# Designing a minibinder against a PqqD family protein from *Thermococcus*

## The surface being covered

The target is a PqqD family protein from *Thermococcus*, possibly one domain of a longer chain. PqqD itself is best known as a peptide chaperone in the making of the cofactor PQQ.

Target sequence: MEESLLFSPFYKPKIKPLHIISYSDYALCYDYSTGRIFTVNKMGELVLKYSNGSLTIKEIANYVKKDIDEEIDIEIITKDILEFIKHLSKLGLLQNDKEACE

Starting binder, 92 residues: NKEMEKKLNKILGILAPVMREMVKIALEKQKEGSKFEILDLGKNEELTKKKNKLMKKVDKLIKEYGVDLDELIDKVLELFAVIIEEVKKEMQ

Predicted complex (target, then binder):
Amino acid sequence: MEESLLFSPFYKPKIKPLHIISYSDYALCYDYSTGRIFTVNKMGELVLKYSNGSLTIKEIANYVKKDIDEEIDIEIITKDILEFIKHLSKLGLLQNDKEACE
Amino acid sequence: NKEMEKKLNKILGILAPVMREMVKIALEKQKEGSKFEILDLGKNEELTKKKNKLMKKVDKLIKEYGVDLDELIDKVLELFAVIIEEVKKEMQ
Repeated sequence: MEESLLFSPFYKPKIKPLHIISYSDYALCYDYSTGRIFTVNKMGELVLKYSNGSLTIKEIANYVKKDIDEEIDIEIITKDILEFIKHLSKLGLLQNDKEACE
Repeated sequence: NKEMEKKLNKILGILAPVMREMVKIALEKQKEGSKFEILDLGKNEELTKKKNKLMKKVDKLIKEYGVDLDELIDKVLELFAVIIEEVKKEMQ
């Protein structure tokens, strides 16, 4: 039952409100609605910042590419962010994953 | 706020062994090499399932001490940060 939700580069992820403590290398996060406790690295924290419901995954990938000082293929970054968003969905951390279709 | 800190530390002392277990399991499961990493430590209700008597004791102490839940959450997250670093050192 791994394919119950489909995400596309045009999906606009919106992360749930989180309690976050940021450190230099990562952020510790707590979701009050699910009780989930997790960390994200600084790249993941950046994606959380942009996941406000207003930006597509493709747009988020462009912002992330600009923030890193690396020459990386935008298609690779987009794919990696899509997989990260799928992981967040499996953890129950998205507000809008029931509306991921269209 | 010395009295509240003492009460919070007592609750944290009860939670710490389970928190260490959660961190160890999470670090052993973590996939390396992704630019976008998540370390899933689990849910607070998973603690309850494993040690129902322990969580009843913690819940009783939270009510008895009148602990501010937001302050407790902050302290728990800070303790996770310490434990993560300790367990990482033990694994290397």

The starting binder covers two neighbouring areas of the target. The first is a strand, target residues Ile37 to Asn41, beside a greasy groove lined by helix residues such as Met43, Val47, Ile81, Phe84 and Leu88. A short binder strand, with the loops at its ends, lies here. The second is a patch rich in aromatic residues, including target Tyr23, Tyr30 and Tyr32, with His19 and Ile21 close by. The third helix of the binder covers it.

The structures and the binding effects on this page are all calculated; none has been measured, and whether any variant really binds is unknown. Each variant is compared with the parent sequence, the best design so far. A substitution joins the parent sequence only when it improves predicted binding.

## Leu39Pro

Leu39Pro variant: the binder is now predicted to bind the target far less readily. Leu39 sits in the binder strand, where its backbone pairs with target Thr39 and its side chain rests on the same residue. With proline the model settles on no reliable pose. Proline has no backbone N-H to offer, which probably disrupts the strand pairing. The parent sequence is unchanged.

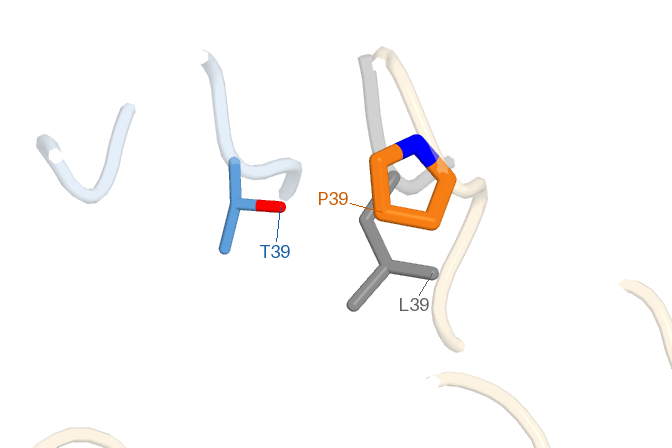
Leu39Pro in close-up, with the old side chain in gray, the new one in orange and target Thr39 in blue. Each close-up shows one of several predicted models, with close polar atoms joined by dashes; only those that persist from model to model count as bonds in the text.

## Lys35Pro

Note on Lys35Pro: predicted binding stays put. Lys35, in the loop before the binder strand, forms a salt bridge with target Glu70, lies against target Ile72 and makes a backbone hydrogen bond to target Asn41. Proline keeps only the last of these and touches target Asp80 instead. The surviving backbone bond may be enough to hold the loop. The parent sequence keeps its lysine.

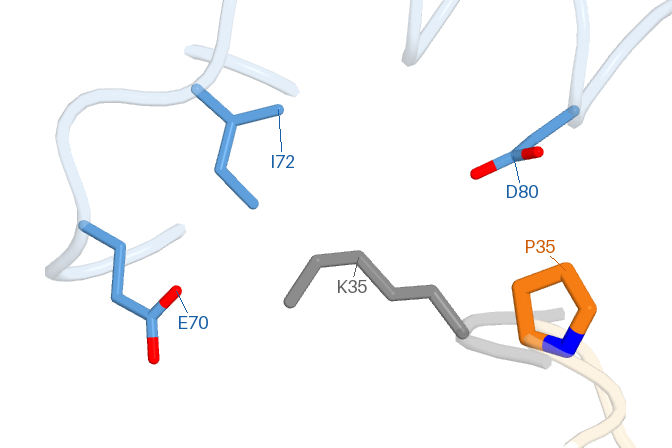
Lys35Pro in close-up, with target Glu70, Ile72 and Asp80.

## Glu85Asp

With Glu85Asp in place, the target is expected to be engaged about as well as by the parent sequence. Glu85 is near the end of the third binder helix and only grazes target Tyr26. Aspartate, one carbon shorter with the same charge, does likewise. So little changes that a neutral result is unsurprising, and glutamate stays.

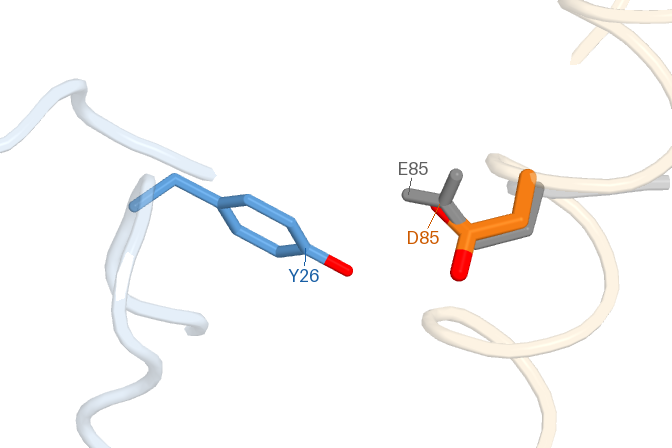
Glu85Asp in close-up, with target Tyr26.

## Asp70Tyr

Asp70Tyr variant: the binder is predicted to bind the target about as before. Asp70, at the start of the third binder helix, has only marginal contact with target Tyr32. Tyrosine rests against that ring more fully, but the extra aromatic contact probably adds little at the rim of the interface. The parent sequence keeps aspartate.

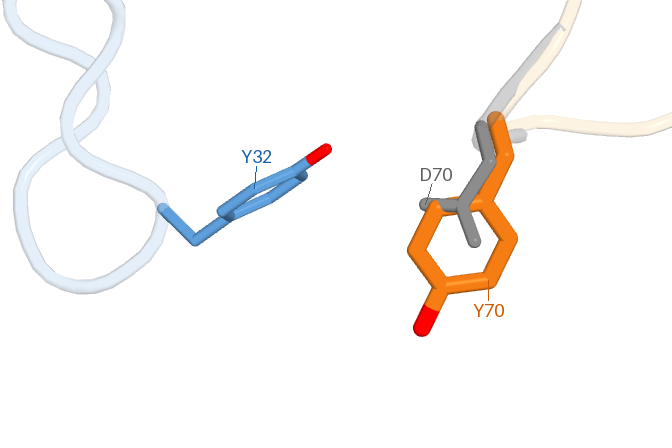
Asp70Tyr in close-up, with target Tyr32.

## Phe80Asp

Note on Phe80Asp: predicted binding goes sharply down. Phe80 lies in the third binder helix and presses against target Ile37. Once aspartate replaces it, the model finds no dependable pose. A charged side chain is likely a poor partner for an aliphatic one. Phenylalanine stays in the parent sequence.

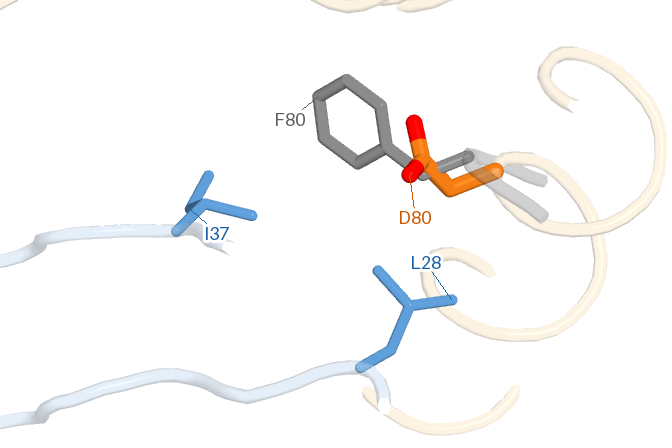
Phe80Asp in close-up, the variant laid onto the earlier design's pose, with target Leu28 and Ile37.

## Lys43Val

With Lys43Val in place, the target is predicted to be engaged about as well as by the parent sequence. Lys43 is in the loop after the binder strand, touching target Gly35 and Arg36, the latter of like charge. Valine makes no lasting contact, and neighbouring Gly42 and Asn44 lose hydrogen bonds to the target. Relief from the like charge may offset those losses. Lysine stays.

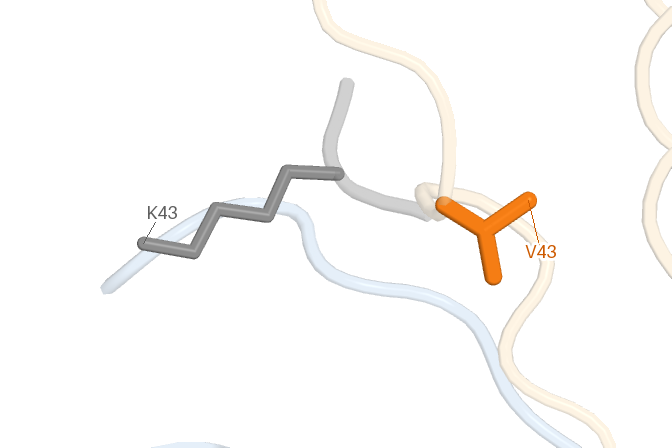
Lys43Val in close-up, the old binder laid onto the new pose, with no target residue near enough to draw.

## Ala81Ser

Ala81Ser variant: the binder is now predicted to bind the target less readily. Ala81, in the third binder helix, sits against target Tyr23, and serine still does. Elsewhere, binder Phe36 loses target Val64, and Glu37 loses one of its backbone hydrogen bonds to target Asn41. The added hydroxyl perhaps suits this snug, largely nonpolar contact less well. Alanine is kept.

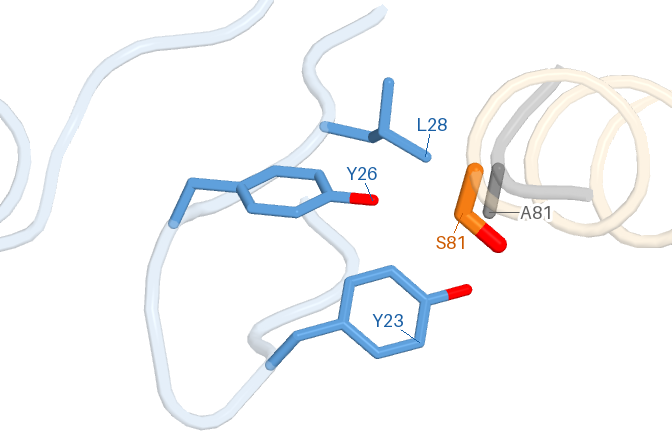
Ala81Ser in close-up, with target Tyr23, Tyr26 and Leu28.

## Phe36His

Note on Phe36His: predicted binding goes down. Phe36 leads into the binder strand and fills the target groove, touching Met43, Val47, Val64, Asp80, Ile81 and Phe84. Histidine keeps only Met43, Asp80 and Phe84 of these, though it gains backbone pairing with target Asn41. A more polar ring probably fits this greasy groove less well. Phenylalanine remains.

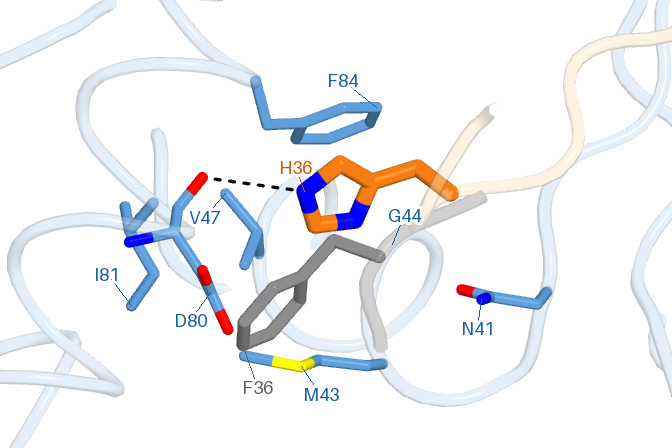
Phe36His in close-up, with target Asn41, Met43, Gly44, Val47, Asp80, Ile81 and Phe84.

## Tyr65Phe

With Tyr65Phe in place, the target is expected to be engaged about as well as by the parent sequence. Residue 65 is in the second binder helix and has no steady contact with the target, before or after. Losing a hydroxyl here probably matters little because it sits away from the interface. Tyrosine stays.

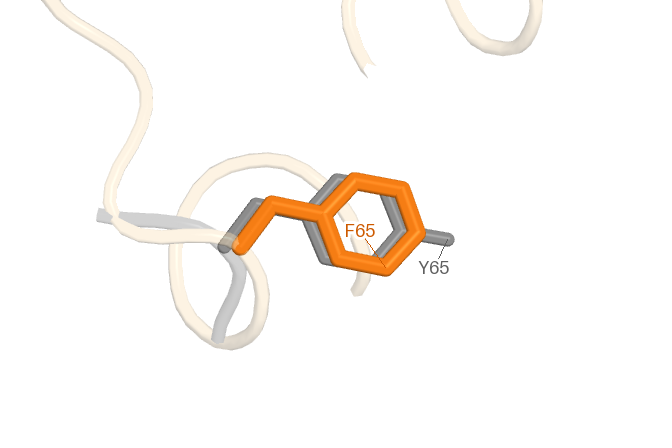
Tyr65Phe in close-up, with no target residue near enough to draw.

## Gly42Ser

Gly42Ser variant: the binder is predicted to bind the target about as before. Gly42, just after the binder strand, pairs through its backbone with target Ile37. Serine gives up that pairing, but its side chain hydrogen-bonds to the backbone of Ile37 and touches target Arg36. One polar contact seems to stand in for another. The parent sequence keeps glycine.

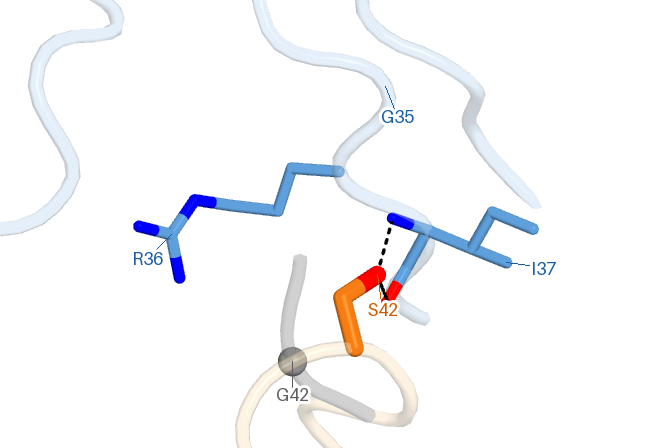
Gly42Ser in close-up, with target Gly35, Arg36 and Ile37.

## Leu39Gly

Note on Leu39Gly: predicted binding goes down. Glycine, at the middle of the binder strand, keeps the backbone pairing with target Thr39 but has no side chain to lay against it. The drop is smaller than with proline. Pairing alone is apparently not enough, and the lost nonpolar contact likely counts too. Leucine stays.

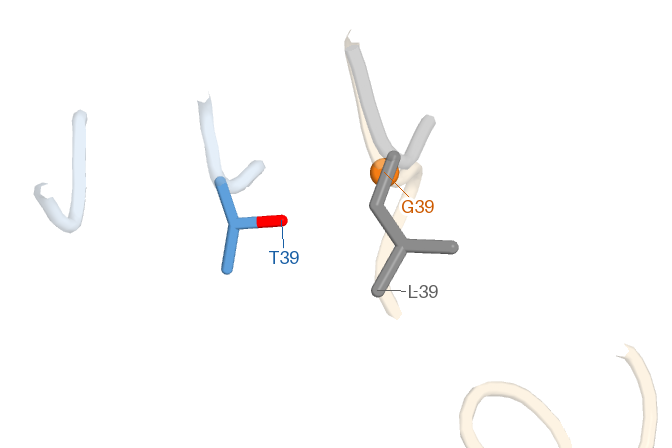
Leu39Gly in close-up, with target Thr39.

## Lys35Tyr

With Lys35Tyr in place, the target is predicted to be engaged about as well as by the parent sequence. Tyrosine replaces the lysine's salt bridge to target Glu70 with a hydrogen bond, and rests on target Ile68 and Ile72. The backbone bond to target Asn41 persists, as it does with proline. Added nonpolar contact may simply balance the lost charge pairing. Lysine is retained.

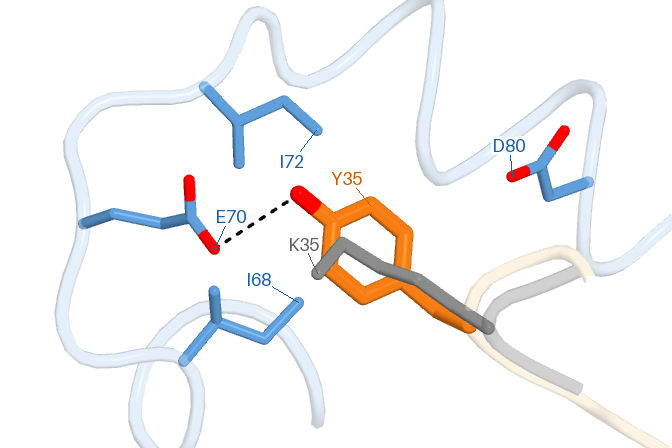
Lys35Tyr in close-up, with target Ile68, Glu70, Ile72 and Asp80.

## Ser34Gly

Ser34Gly variant: the binder is now predicted to bind the target more readily. Ser34, in the loop ahead of the binder strand, just brushes target Asn41, and glycine has no steady contact. Nearby, Lys35 now reaches target Met43, and in the third helix Leu77 reaches target Leu28. These small shifts do not fully explain the gain. Gly34 joins the parent sequence.

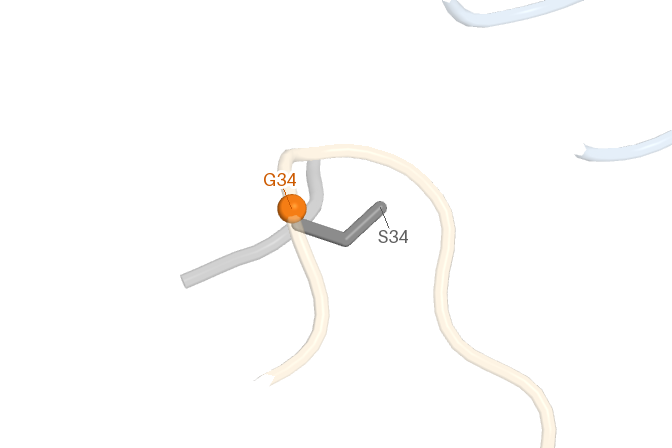
Ser34Gly in close-up, with no target residue near enough to draw.

## Phe36Met, Glu37Asp, Phe80Tyr

Note on Phe36Met, Glu37Asp and Phe80Tyr together: predicted binding stays put. Met36 keeps most of the groove contacts, losing target Val64 and gaining Gly44. Asp37 retains the backbone pairing with target Asn41 but not the other contacts there. Tyr80 still covers target Ile37 and adds Leu28. The broadly similar size and character of the new side chains may explain the tie, though individual effects could cancel. None is carried forward.

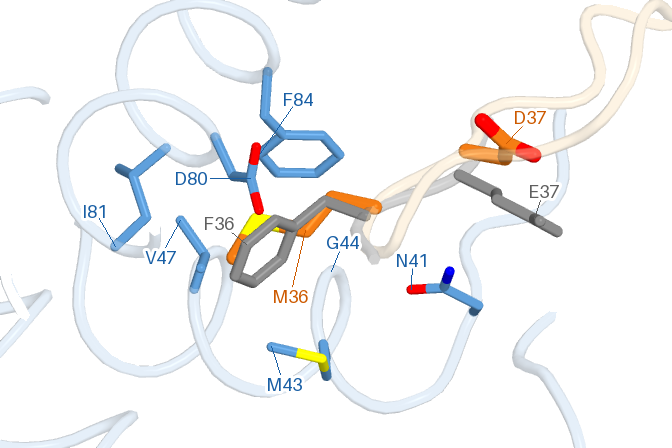
Phe36Met and Glu37Asp in close-up, with target Asn41, Met43, Gly44, Val47, Asp80, Ile81 and Phe84.

## Lys35Leu, Gly42Asn, Glu71Tyr

With Lys35Leu, Gly42Asn and Glu71Tyr in place, the target is predicted to be engaged better than by the parent sequence. Leu35 rests on target Ile72 and Ile77, with backbone hydrogen bonds to Asn41 and Asp80. The Asn42 side chain bonds to the backbone of target Ile37 and touches Arg36. Tyr71, in the third helix, meets nothing steadily. Extra nonpolar contact at position 35 may contribute, but the three effects are not separated. All three join the parent sequence.

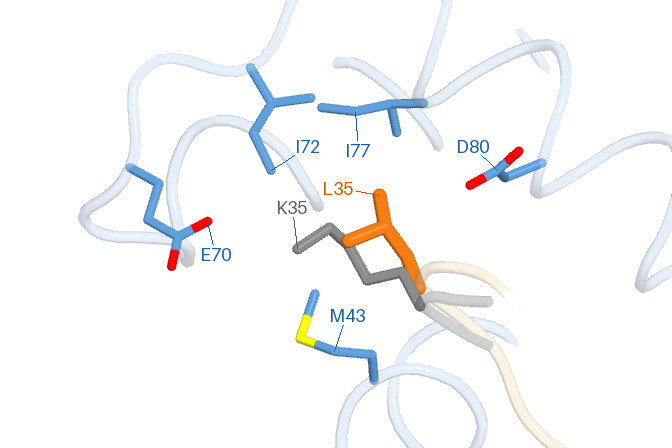
Lys35Leu in close-up, with target Met43, Glu70, Ile72, Ile77 and Asp80.

## Lys43Ala

Lys43Ala variant: the binder is now predicted to bind the target more readily. In the current parent sequence, Lys43 no longer has a steady contact with the target, and neither does alanine. The contacts therefore leave the gain unexplained. Removing positive charge near target Arg36 cannot be the whole story, since valine did that in the starting binder without a gain. Ala43 is carried forward.

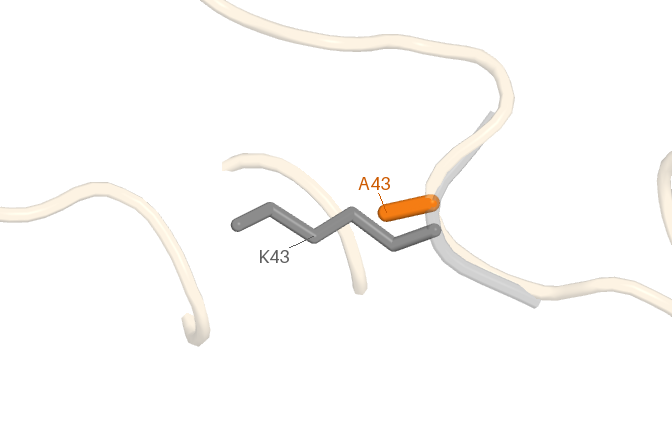
Lys43Ala in close-up, with no target residue near enough to draw.

## Val18Ile, Leu35Pro, Lys51Tyr

Note on Val18Ile, Leu35Pro and Lys51Tyr together: predicted binding stays put. Residue 18, in the first binder helix, has no steady target contact either way. Pro35 gives up target Ile72 and Ile77 but keeps Asp80 and the backbone bond to Asn41. In the second helix, Tyr51 trades a hydrogen bond to the backbone of target Gly35 for contact with Ile37. Gains and losses may cancel, but the set cannot show which. The parent sequence is unchanged.

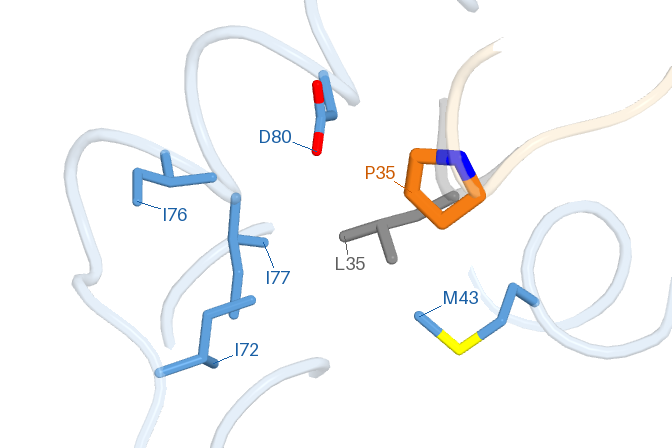
Leu35Pro in close-up, with target Met43, Ile72, Ile76, Ile77 and Asp80.

## Leu77Ala

With Leu77Ala in place, the target is predicted to be engaged far worse than by the parent sequence. Leu77, in the third binder helix, touches target Ile21, Leu28, Tyr30 and Ile37. Alanine reaches only Leu28. The shorter side chain probably leaves a gap in a nonpolar part of the interface. Leucine stays.

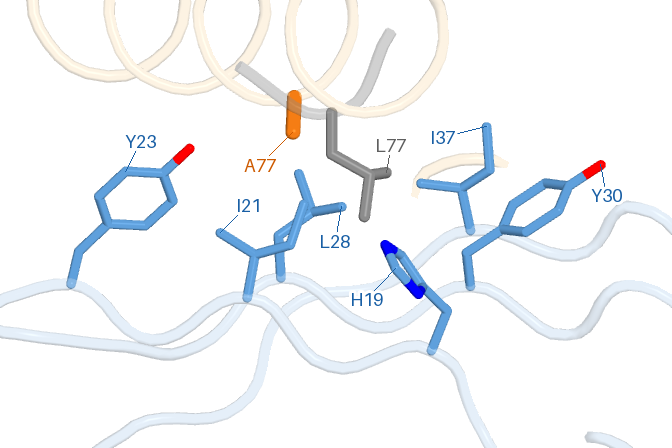
Leu77Ala in close-up, with target His19, Ile21, Tyr23, Leu28, Tyr30 and Ile37.

## Leu39Tyr

Leu39Tyr variant: the binder is now predicted to bind the target less readily. Tyrosine preserves the backbone pairing with target Thr39, but its side chain no longer rests there. Binder Leu35 also loses target Ile77 and its backbone bond to Asp80. The bulkier, more polar ring probably suits this spot less than leucine, which is kept.

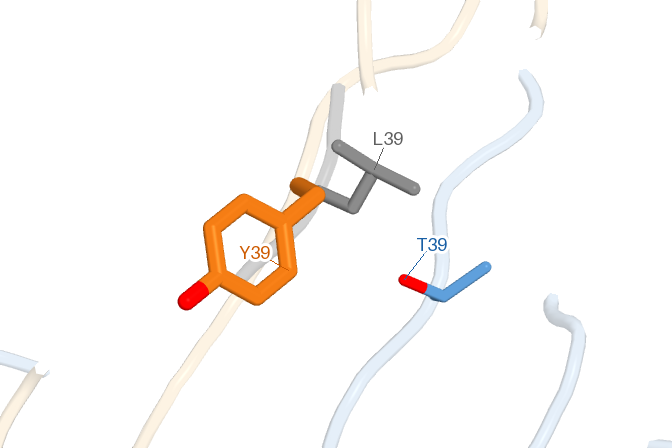
Leu39Tyr in close-up, with target Thr39.

## The best sequence

The overall best is the parent sequence after Lys43Ala. It carries Ser34Gly, Lys35Leu, Gly42Asn, Lys43Ala and Glu71Tyr, and its predicted binding is far better than that of the starting binder.

Final binder: NKEMEKKLNKILGILAPVMREMVKIALEKQKEGGLFEILDLNANEELTKKKNKLMKKVDKLIKEYGVDLDYLIDKVLELFAVIIEEVKKEMQ

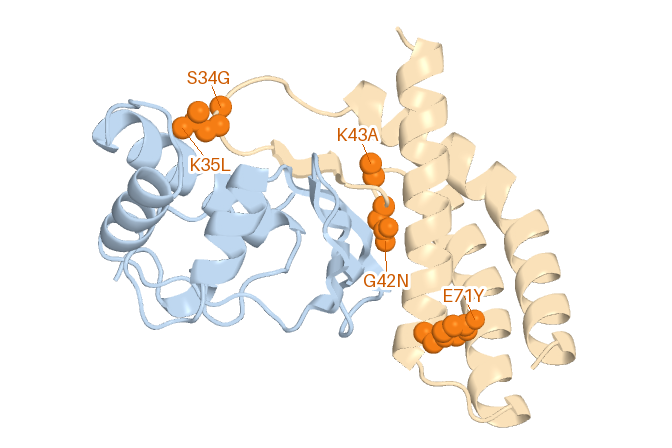
The whole final complex, target in pale blue and binder in pale orange, with side chains that differ from the start as orange spheres.

## What this target wants from a binder

The predictions favor a binder strand alongside target residues 37 to 41, with leucine at position 39. Proline, glycine and tyrosine all lower predicted binding there, so both backbone pairing and a fitting nonpolar side chain appear to matter. Position 36 favors a large nonpolar side chain for the groove. Histidine does worse, while methionine is tolerated at least within a group of changes.

On the third helix, the predictions favor leucine at 77, an aromatic residue at 80 and alanine at 81. Shortening the first, placing a charge at the second or adding a hydroxyl to the third is best avoided. Tyrosine at 80 is known only from a combined variant.

The loops leave more room. Position 35 accepts lysine, proline or tyrosine, and leucine arrives with a gain that cannot be credited to it alone. At 42, serine is neutral and asparagine shares in that same combined gain. Glycine at 34 and alanine at 43 are favored, for reasons the contacts do not settle. Changes at the rim or away from the target, as at 85, 70 and 65, are predicted to matter little.